The surface we are looking at lies on dihydroneopterin aldolase from Candidatus Bathyarchaeota. It runs from the end of one helix, through a short loop and along a second helix, where hydrophobic side chains sit among charged ones. A 69-residue minibinder covers it with its first helix and its fourth and fifth strands. Every structure and binding effect we discuss is predicted by computer, and none is measured at the bench.

Here is the target: MGRIDPAKKYFDPSITDRERAIFEGGITLGAIYHQFVGIPITKNKKLAKILEKVITETMKIQPYKTDVKVRINLKKLKKSGKTPYSYETLKGEHLDVKVKTSYGKAKAILRMRYIPKLNYTLMYVEKVTPKKP

And here is the starting binder: MRIIIRPLGDGYSRITIYKDNGDVYTADAPKEFAWLDSVLAVADDGMDDFDLKASQRDDYLEFIIRRRR

Structure prediction before any mutation:
């Protein structure tokens, strides 16, 4: 039995499954950035691993996500200072994210990662299947 | 372990942590600190290998954290 999508009627009828899969992945990348950039973090691998799992599981609530992988790169953080007020915040440059979506027969892979040549954390579509004829 | 994050407005959230031993901790904090408090609660409970399931209810986010066995 096919999947029921009560929201489809609100989309432009020309939107393909490919375009929908991409759009839904973009929503998730934006949500990760908006919700988690700015939270306090420390240079602690155990805490970073727990946070990665929190982000992953929270974002998998969103529809059409088949996988969410998050890695937090701690290399640019200082070690914990001696004061309780010596913390850093999560920035886009710390995030390396891969989101996979599925809508109908289409699948998409989207990324969010820091691109040194651009000096920018780029959100982009890495792959979409099936290819357009 | 069960963690509830409930938005209160003005960028604040209420975090409630239900420990497996029956202890309950509740705090109101800026929403970005709710994430830190959740991570610290899991770490403080000594959970090195765990499953975490997230669910969105009407007006709160719920985490169920269980040790893998």
């Amino acid at each position: 039995m096919g999947r029921i999508d009560p929201a489809k009627k609100y989309f432009d009828p020309s939107i393909t499954d490919r375009e929908r899969a991409i759009f839904e992945g973009g929503i998730t990348l934006g949500a990760i950035y908006h919700q988690f950039v700015g939270i306090p973090i420390t240079k602690n691998k155990k805490l970073a691993k727990i946070l990665e799992k929190v982000i992953t599981e929270t974002m998998k609530i969103q529809p059409y996500k088949t996988d969410v992988k998050v890695r937090i790169n701690l290399k640019k953080l200082k070690k914990s200072g001696k004061t309780p007020y010596s913390y850093e915040t999560l920035k886009g440059e710390h995030l390396d994210v891969k989101v996979k979506t599925s809508y109908g027969k289409a699948k998409a892979i989207l990324r969010m990662r820091y691109i040194p040549k651009l000096n920018y954390t780029l959100m982009y579509v890495e792959k979409v299947t099936p290819k357009k004829p | 372990m069960r963690i509830i994050i409930r938005p209160l407005g003005d960028g604040y959230s209420r975090i409630t942590i239900y420990k497996d031993n029956g202890d309950v901790y509740t705090a109101d904090a800026p929403k970005e600190f709710a994430w830190l408090d959740s991570v610290l609660a899991v770490a403080d409970d000594g959970m090195d290998d765990f499953d975490l399931k997230a669910s969105q209810r009407d007006d709160y986010l719920e985490f169920i954290i269980r040790r893998r066995r």

Substitutions are always in the binder. We compare each variant with the parent sequence, meaning the best design up to that point.

We begin in the binder's helix. Following V39M and V42M, the complex is predicted to show greatly impaired binding. In the parent, V39 rests against the target's L47, I50 and L51, and V42 also meets I50. The variant has no reliable placement on the target. Two longer side chains may crowd this patch, but we cannot separate their effects.

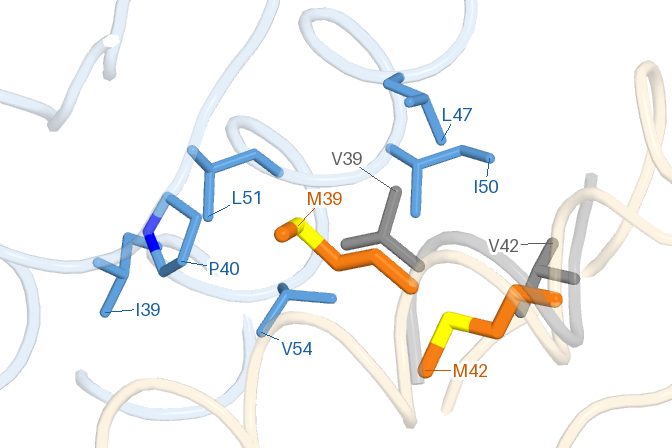
V39M and V42M near target L47, I50 and L51, with old side chains gray, new ones orange and target residues blue. Only one of the repeated predictions is pictured each time, with dashes for its possible hydrogen bonds; the text counts only contacts that most of the models share.

With S55F and F63Q, the binder is expected to engage the target far less readily. Both positions lie on strands: S55 only grazes the target's I61, while F63 lies against its V54. No convincing complex emerges. Trading a hydrophobic ring for a polar amide could be costly, as could the added bulk at 55.

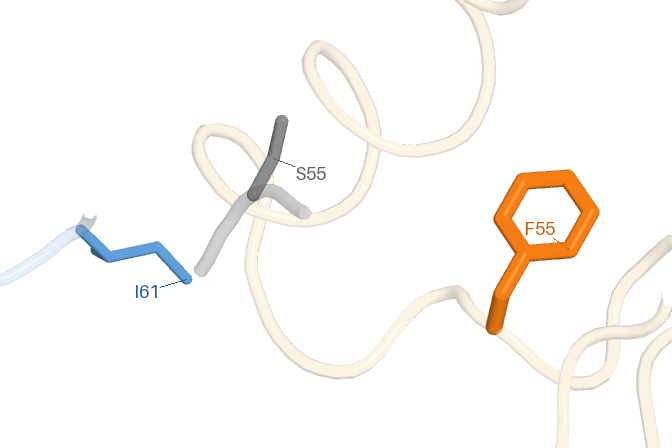
S55F beside target I61, with the variant overlaid on the parent's pose.

For predicted binding, L52I is harmful. On the fourth strand, leucine reaches the target's K53, V54 and E57, whereas isoleucine keeps K53 and E57 but loses V54. Branching closer to the backbone apparently leaves it less able to reach that hydrophobic partner.

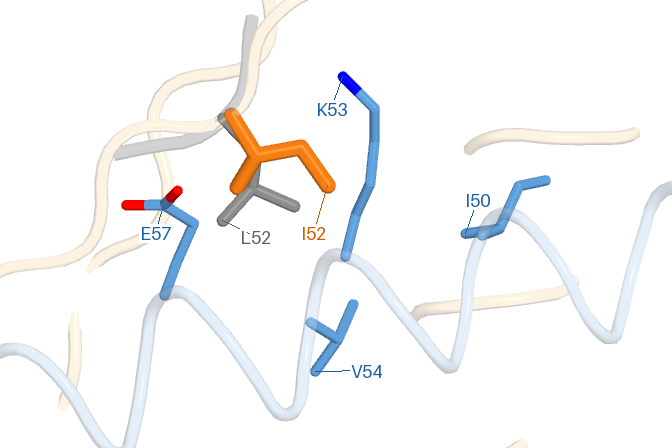
L52I with target I50, K53, V54 and E57.

The effect of A54V, on the same strand, is to reduce modelled engagement. Alanine sits against the target's E57 and I61. Valine adds target T58, and the backbone of binder F50 gains a hydrogen bond to target K53. So the contacts do not explain the loss, although a tight fit might.

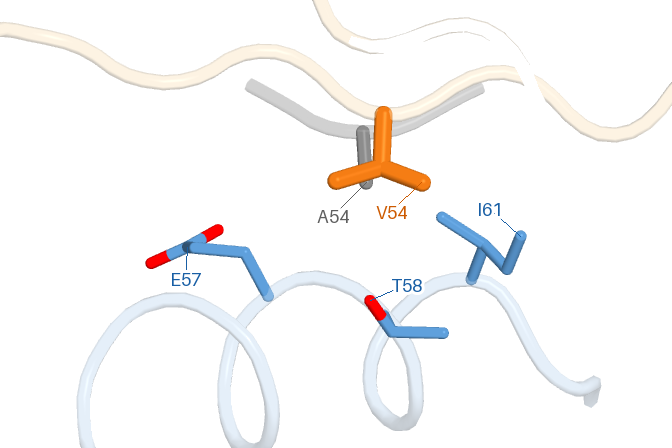
A54V with target E57, T58 and I61.

Following A54W, computed binding is severely impaired. Where alanine nestled against target E57 and I61, tryptophan leaves us without a trustworthy pose. Taken with valine, this suggests that the strand lies too close to the target's helix here to take a larger group.

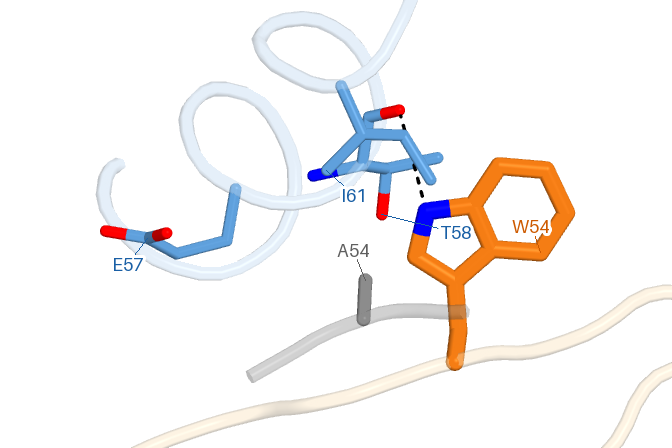
A54W with target E57, T58 and I61.

Carrying W35H and V39A, the binder is predicted to bind much less readily. In the parent's helix, W35 covers the target's F36, I39 and V54, and V39 covers L47, I50 and L51. Both substitutions remove hydrophobic surface, and the variant finds no dependable position. This pair alone cannot tell us which matters more.

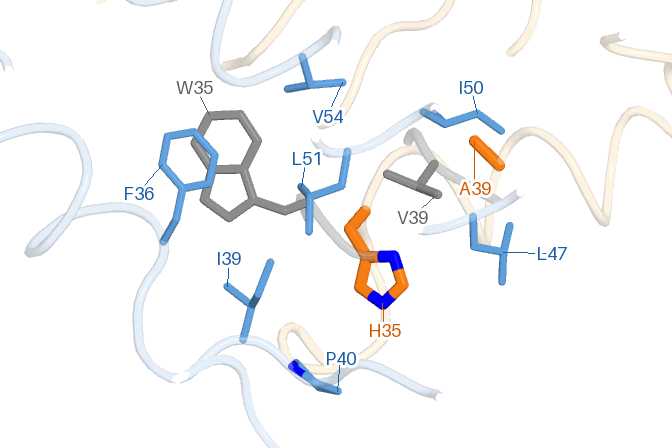
W35H and V39A with target F36, I39, L47, I50, L51 and V54.

As far as predicted binding goes, D48N is inconsequential. This loop aspartate forms a salt bridge with the target's K46, and the neutral asparagine hardly reaches the lysine. The bridge seems to contribute little, perhaps because water competes well for exposed charges. We keep the aspartate.

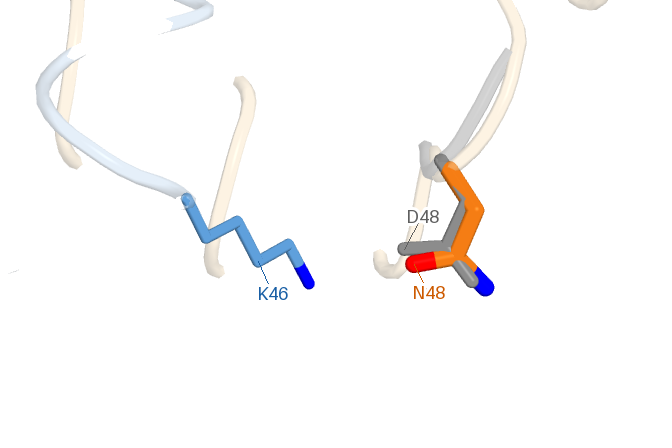
D48N beside target K46.

Together, K31A and L61E sharply reduce computed engagement. K31, in the binder's helix, only brushes target H34, while L61, on the fifth strand, leans on target T58. The variant cannot be placed with confidence. A carboxylate may be awkward where leucine packed, though we cannot rule out the lysine change.

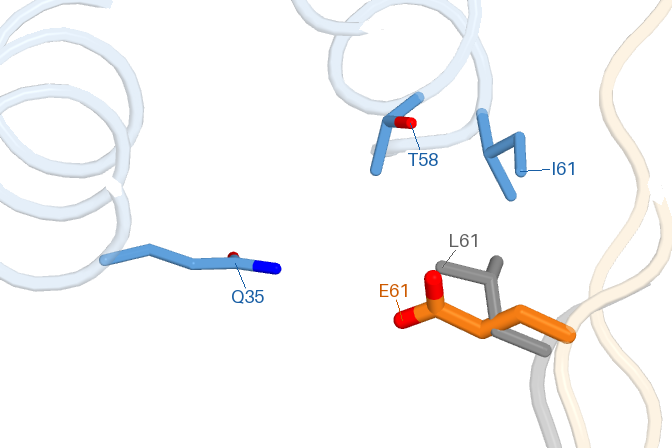
L61E with target Q35, T58 and I61.

Following E32K and V39A, the complex shows improved binding in the model. E32 lay against the target's I39 and P40; lysine instead lies along Q35 and hydrogen-bonds to the backbone of V37, where a carbonyl would suit its amino group. Alanine at 39 keeps target I50 and L51 but gives up L47.

The neighbors adjust too. Binder W35 picks up target Q35 and T58, binder L36 reaches target I39, and binder L61 leaves T58. The helix may be settling a little differently, and we cannot credit either substitution alone. Both go into the new parent sequence.

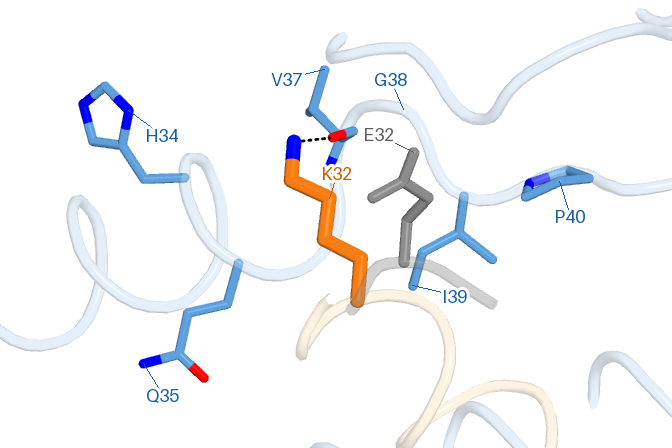
E32K with target Q35, V37, G38, I39 and P40.

With A39P, the binder is expected to bind far less readily. The alanine's contacts with target I50 and L51 give way to an uncertain pose. Proline lacks the amide hydrogen that a helix needs, so it probably distorts the binder's helix right where it meets the target.

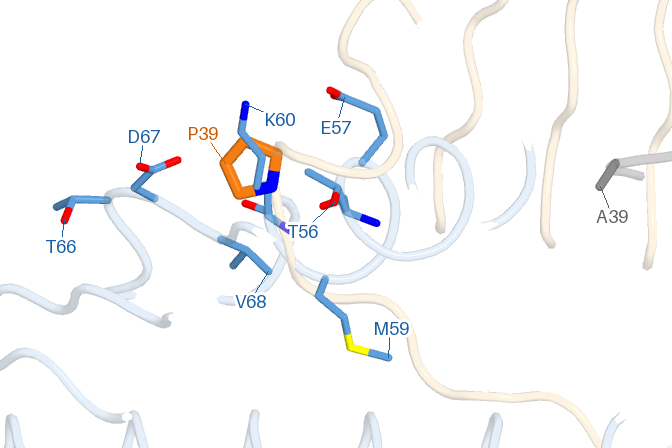
A39P overlaid on the parent's pose, with target residues including T56, E57, M59 and K60.

For predicted binding, A43Y is beneficial. Alanine, farther along the binder's helix, falls almost short of the target's K46, L47 and I50. Tyrosine packs against them and against N44, to which it also makes a hydrogen bond. A ring with a polar tip seems well matched to a hydrophobic patch with a polar rim. Y43 joins the parent sequence.

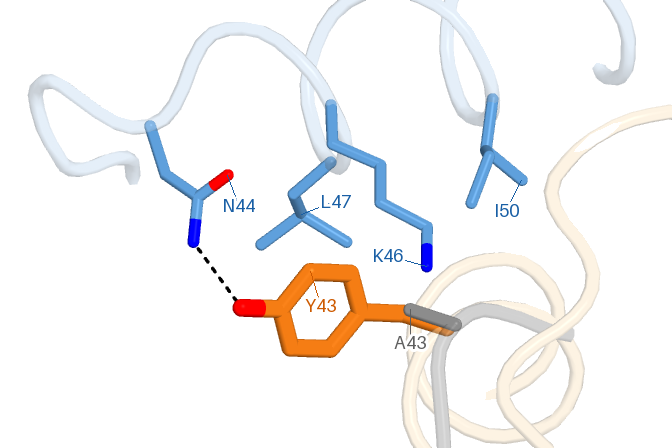
A43Y with target N44, K46, L47 and I50.

The effect of W35H on its own is a large drop in modelled engagement. In this parent, tryptophan hydrogen-bonds to the target's Q35 and packs against Q35, F36, V54 and T58, spanning both helices. Histidine gives no credible complex. It can also donate a hydrogen bond, so what is missing is probably the indole's reach and hydrophobic area.

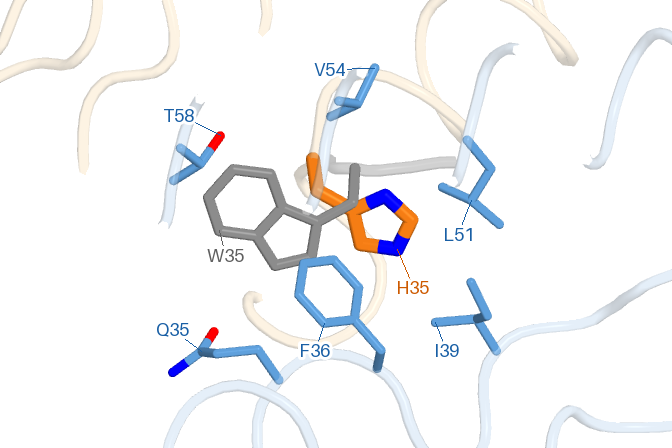
W35H overlaid on the parent's pose, with target Q35, F36, I39, L51, V54 and T58.

Following K32F, the complex is predicted to show impaired binding. Lysine touches the target's Q35 and I39 and bonds to the V37 backbone. Phenylalanine lies on G38 and I39, losing both Q35 and the hydrogen bond. This loop appears to reward a flexible donor more than extra hydrophobic surface.

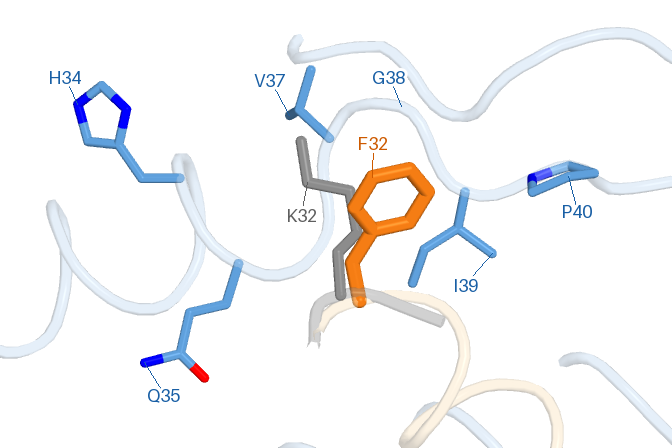
K32F with target Q35, V37, G38 and I39.

Given W35H and L52I, the binder should, by prediction, bind much less readily. In the parent, both W35 and L52 touch the target's V54, from the helix and the strand respectively. The variant has no well-defined pose. Each substitution was unfavorable alone, and we see no sign that they compensate for each other.

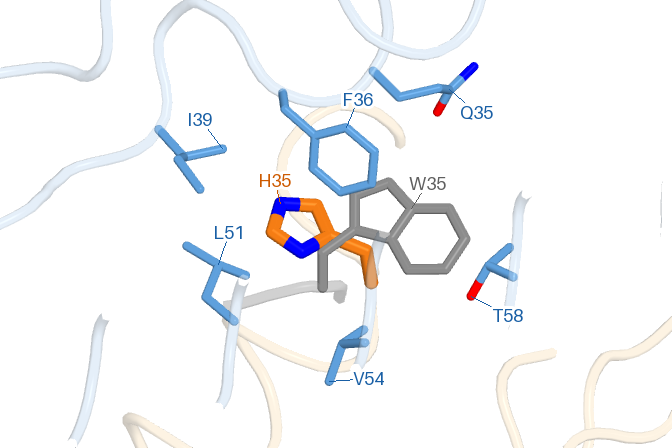
W35H overlaid on the parent's pose, with target Q35, F36, I39, L51, V54 and T58.

For computed binding, K32T with Y43T is very harmful. Threonine at 32 retains target I39 but loses Q35 and the bond to V37. Threonine at 43 loses N44 and K46 and only skims L47 and I50. Binder L36 now reaches target L47, without making up the difference. Threonine can form hydrogen bonds, but it looks too short at these positions, and we cannot divide the cost between them.

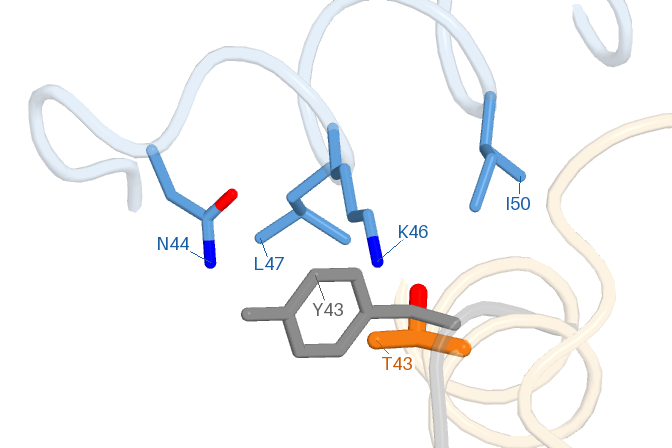
Y43T with target N44, K46, L47 and I50.

F50P leaves modelled engagement comparable to the parent's. At the start of the fourth strand, phenylalanine lies on the target's I50 and K53. Proline gives up that packing, but its backbone hydrogen-bonds to K53, and binder D49 forms a salt bridge with the same lysine. The polar gains may offset the loss. The parent keeps F50.

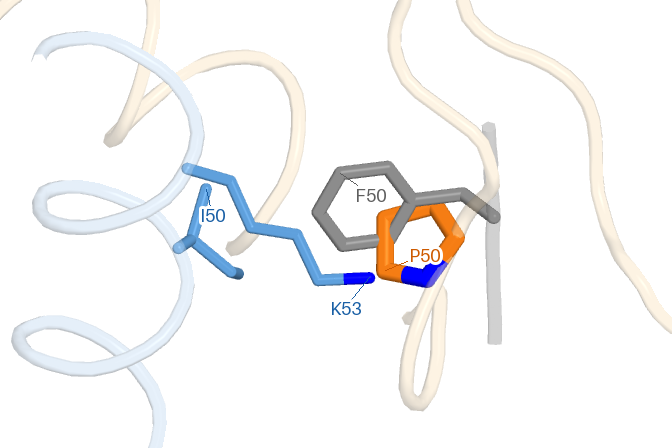
F50P with target I50 and K53.

Following D10E and W35H, predicted binding is greatly impaired. D10 sits in a binder loop with no lasting target contact, whereas W35 reaches the target's Q35, F36, V54 and T58. Again we get no reliable pose. Since W35H does this alone, we learn little about position 10.

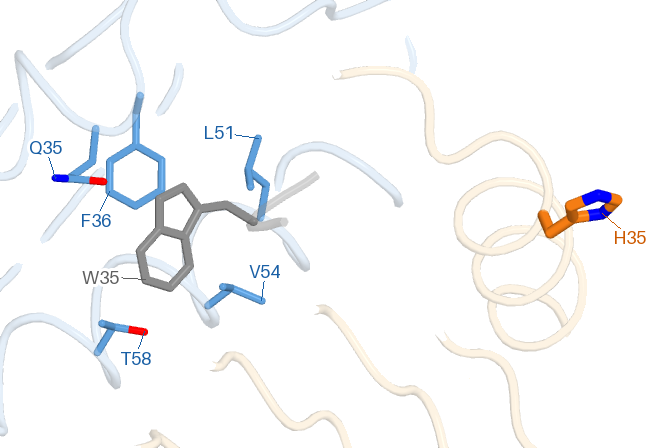
W35H overlaid on the parent's pose, with target Q35, F36, L51, V54 and T58.

With F33L and V42I, both in its helix, the binder is expected to bind about as before. Leucine at 33 keeps target P40 and lets go of I39, while isoleucine at 42 meets target I50 just as valine did. These positions seem to tolerate modest hydrophobic exchanges, at least together. Neither is carried forward.

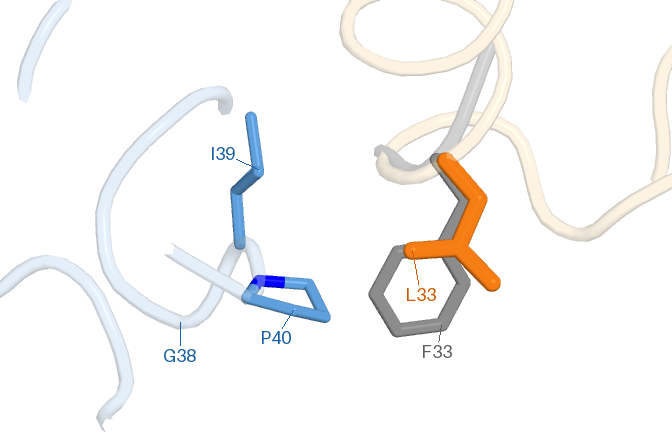
F33L with target G38, I39 and P40.

For predicted binding, A39R with F63W is strongly harmful. Arginine keeps the target's I50 and L51, adds L47 and hydrogen-bonds to the P40 backbone. Tryptophan keeps target V54 and adds a hydrogen bond to T58. Meanwhile, binder Y43 loses both its packing and its bond with target N44. The extra bulk may shift the binder, or arginine's charge may sit poorly among hydrophobic residues. Either way, new contacts are no guarantee of a better fit.

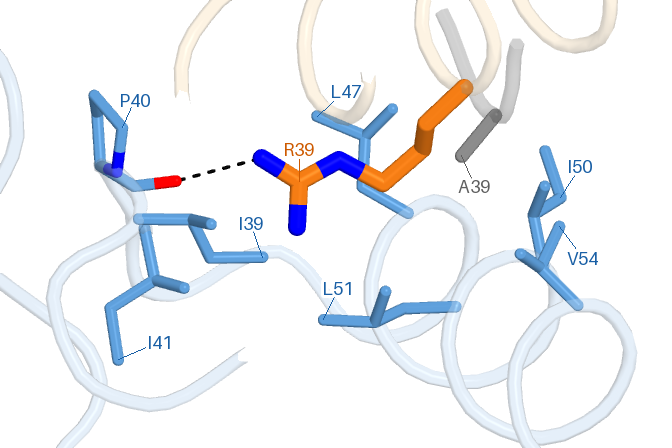
A39R with target I39, P40, L47, I50 and L51.

That leaves the parent carrying E32K, V39A and A43Y as the best design overall. It is predicted to bind far better than the starting binder, with a confidently modelled interface.

Here is its sequence: MRIIIRPLGDGYSRITIYKDNGDVYTADAPKKFAWLDSALAVYDDGMDDFDLKASQRDDYLEFIIRRRR

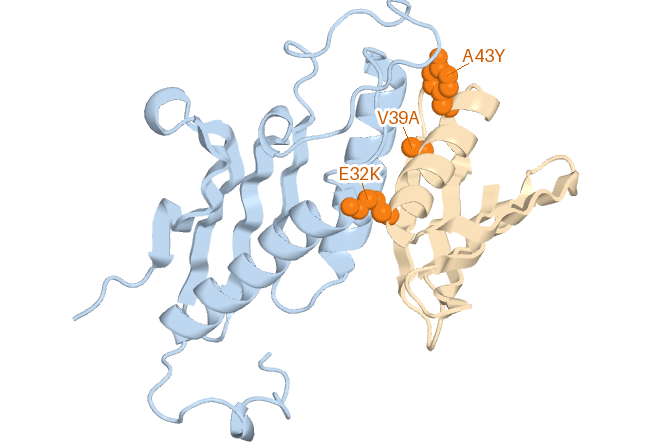
The whole final complex, with the target pale blue, the binder pale orange and the substituted side chains as orange spheres.

So what does this target want? The predictions favor a binder helix with a large aromatic anchor at 35, where tryptophan spans the target's Q35, F36, V54 and T58. At binder position 32 they favor a long hydrogen-bond donor such as lysine, reaching the target's V37 backbone. At 43 they favor tyrosine, covering target K46, L47 and I50 and bonding to N44. Between these, a small, helix-friendly alanine at 39 fits against target I50 and L51, although its benefit is seen only alongside K32.

On the binder's strands, the predictions favor leucine at 52 to reach target V54, and alanine at 54 against target E57 and I61. Keeping the binder's L61 and F63 is prudent, though the evidence comes only from paired substitutions. There appears to be more freedom at binder positions 33, 42, 48 and 50.

What they discourage is histidine at binder position 35, phenylalanine at 32, isoleucine at 52, extra bulk at 54 and proline at 39. Long side chains at 39, and threonines at 32 and 43 together, also fare poorly, with the caution that none of those is tested alone.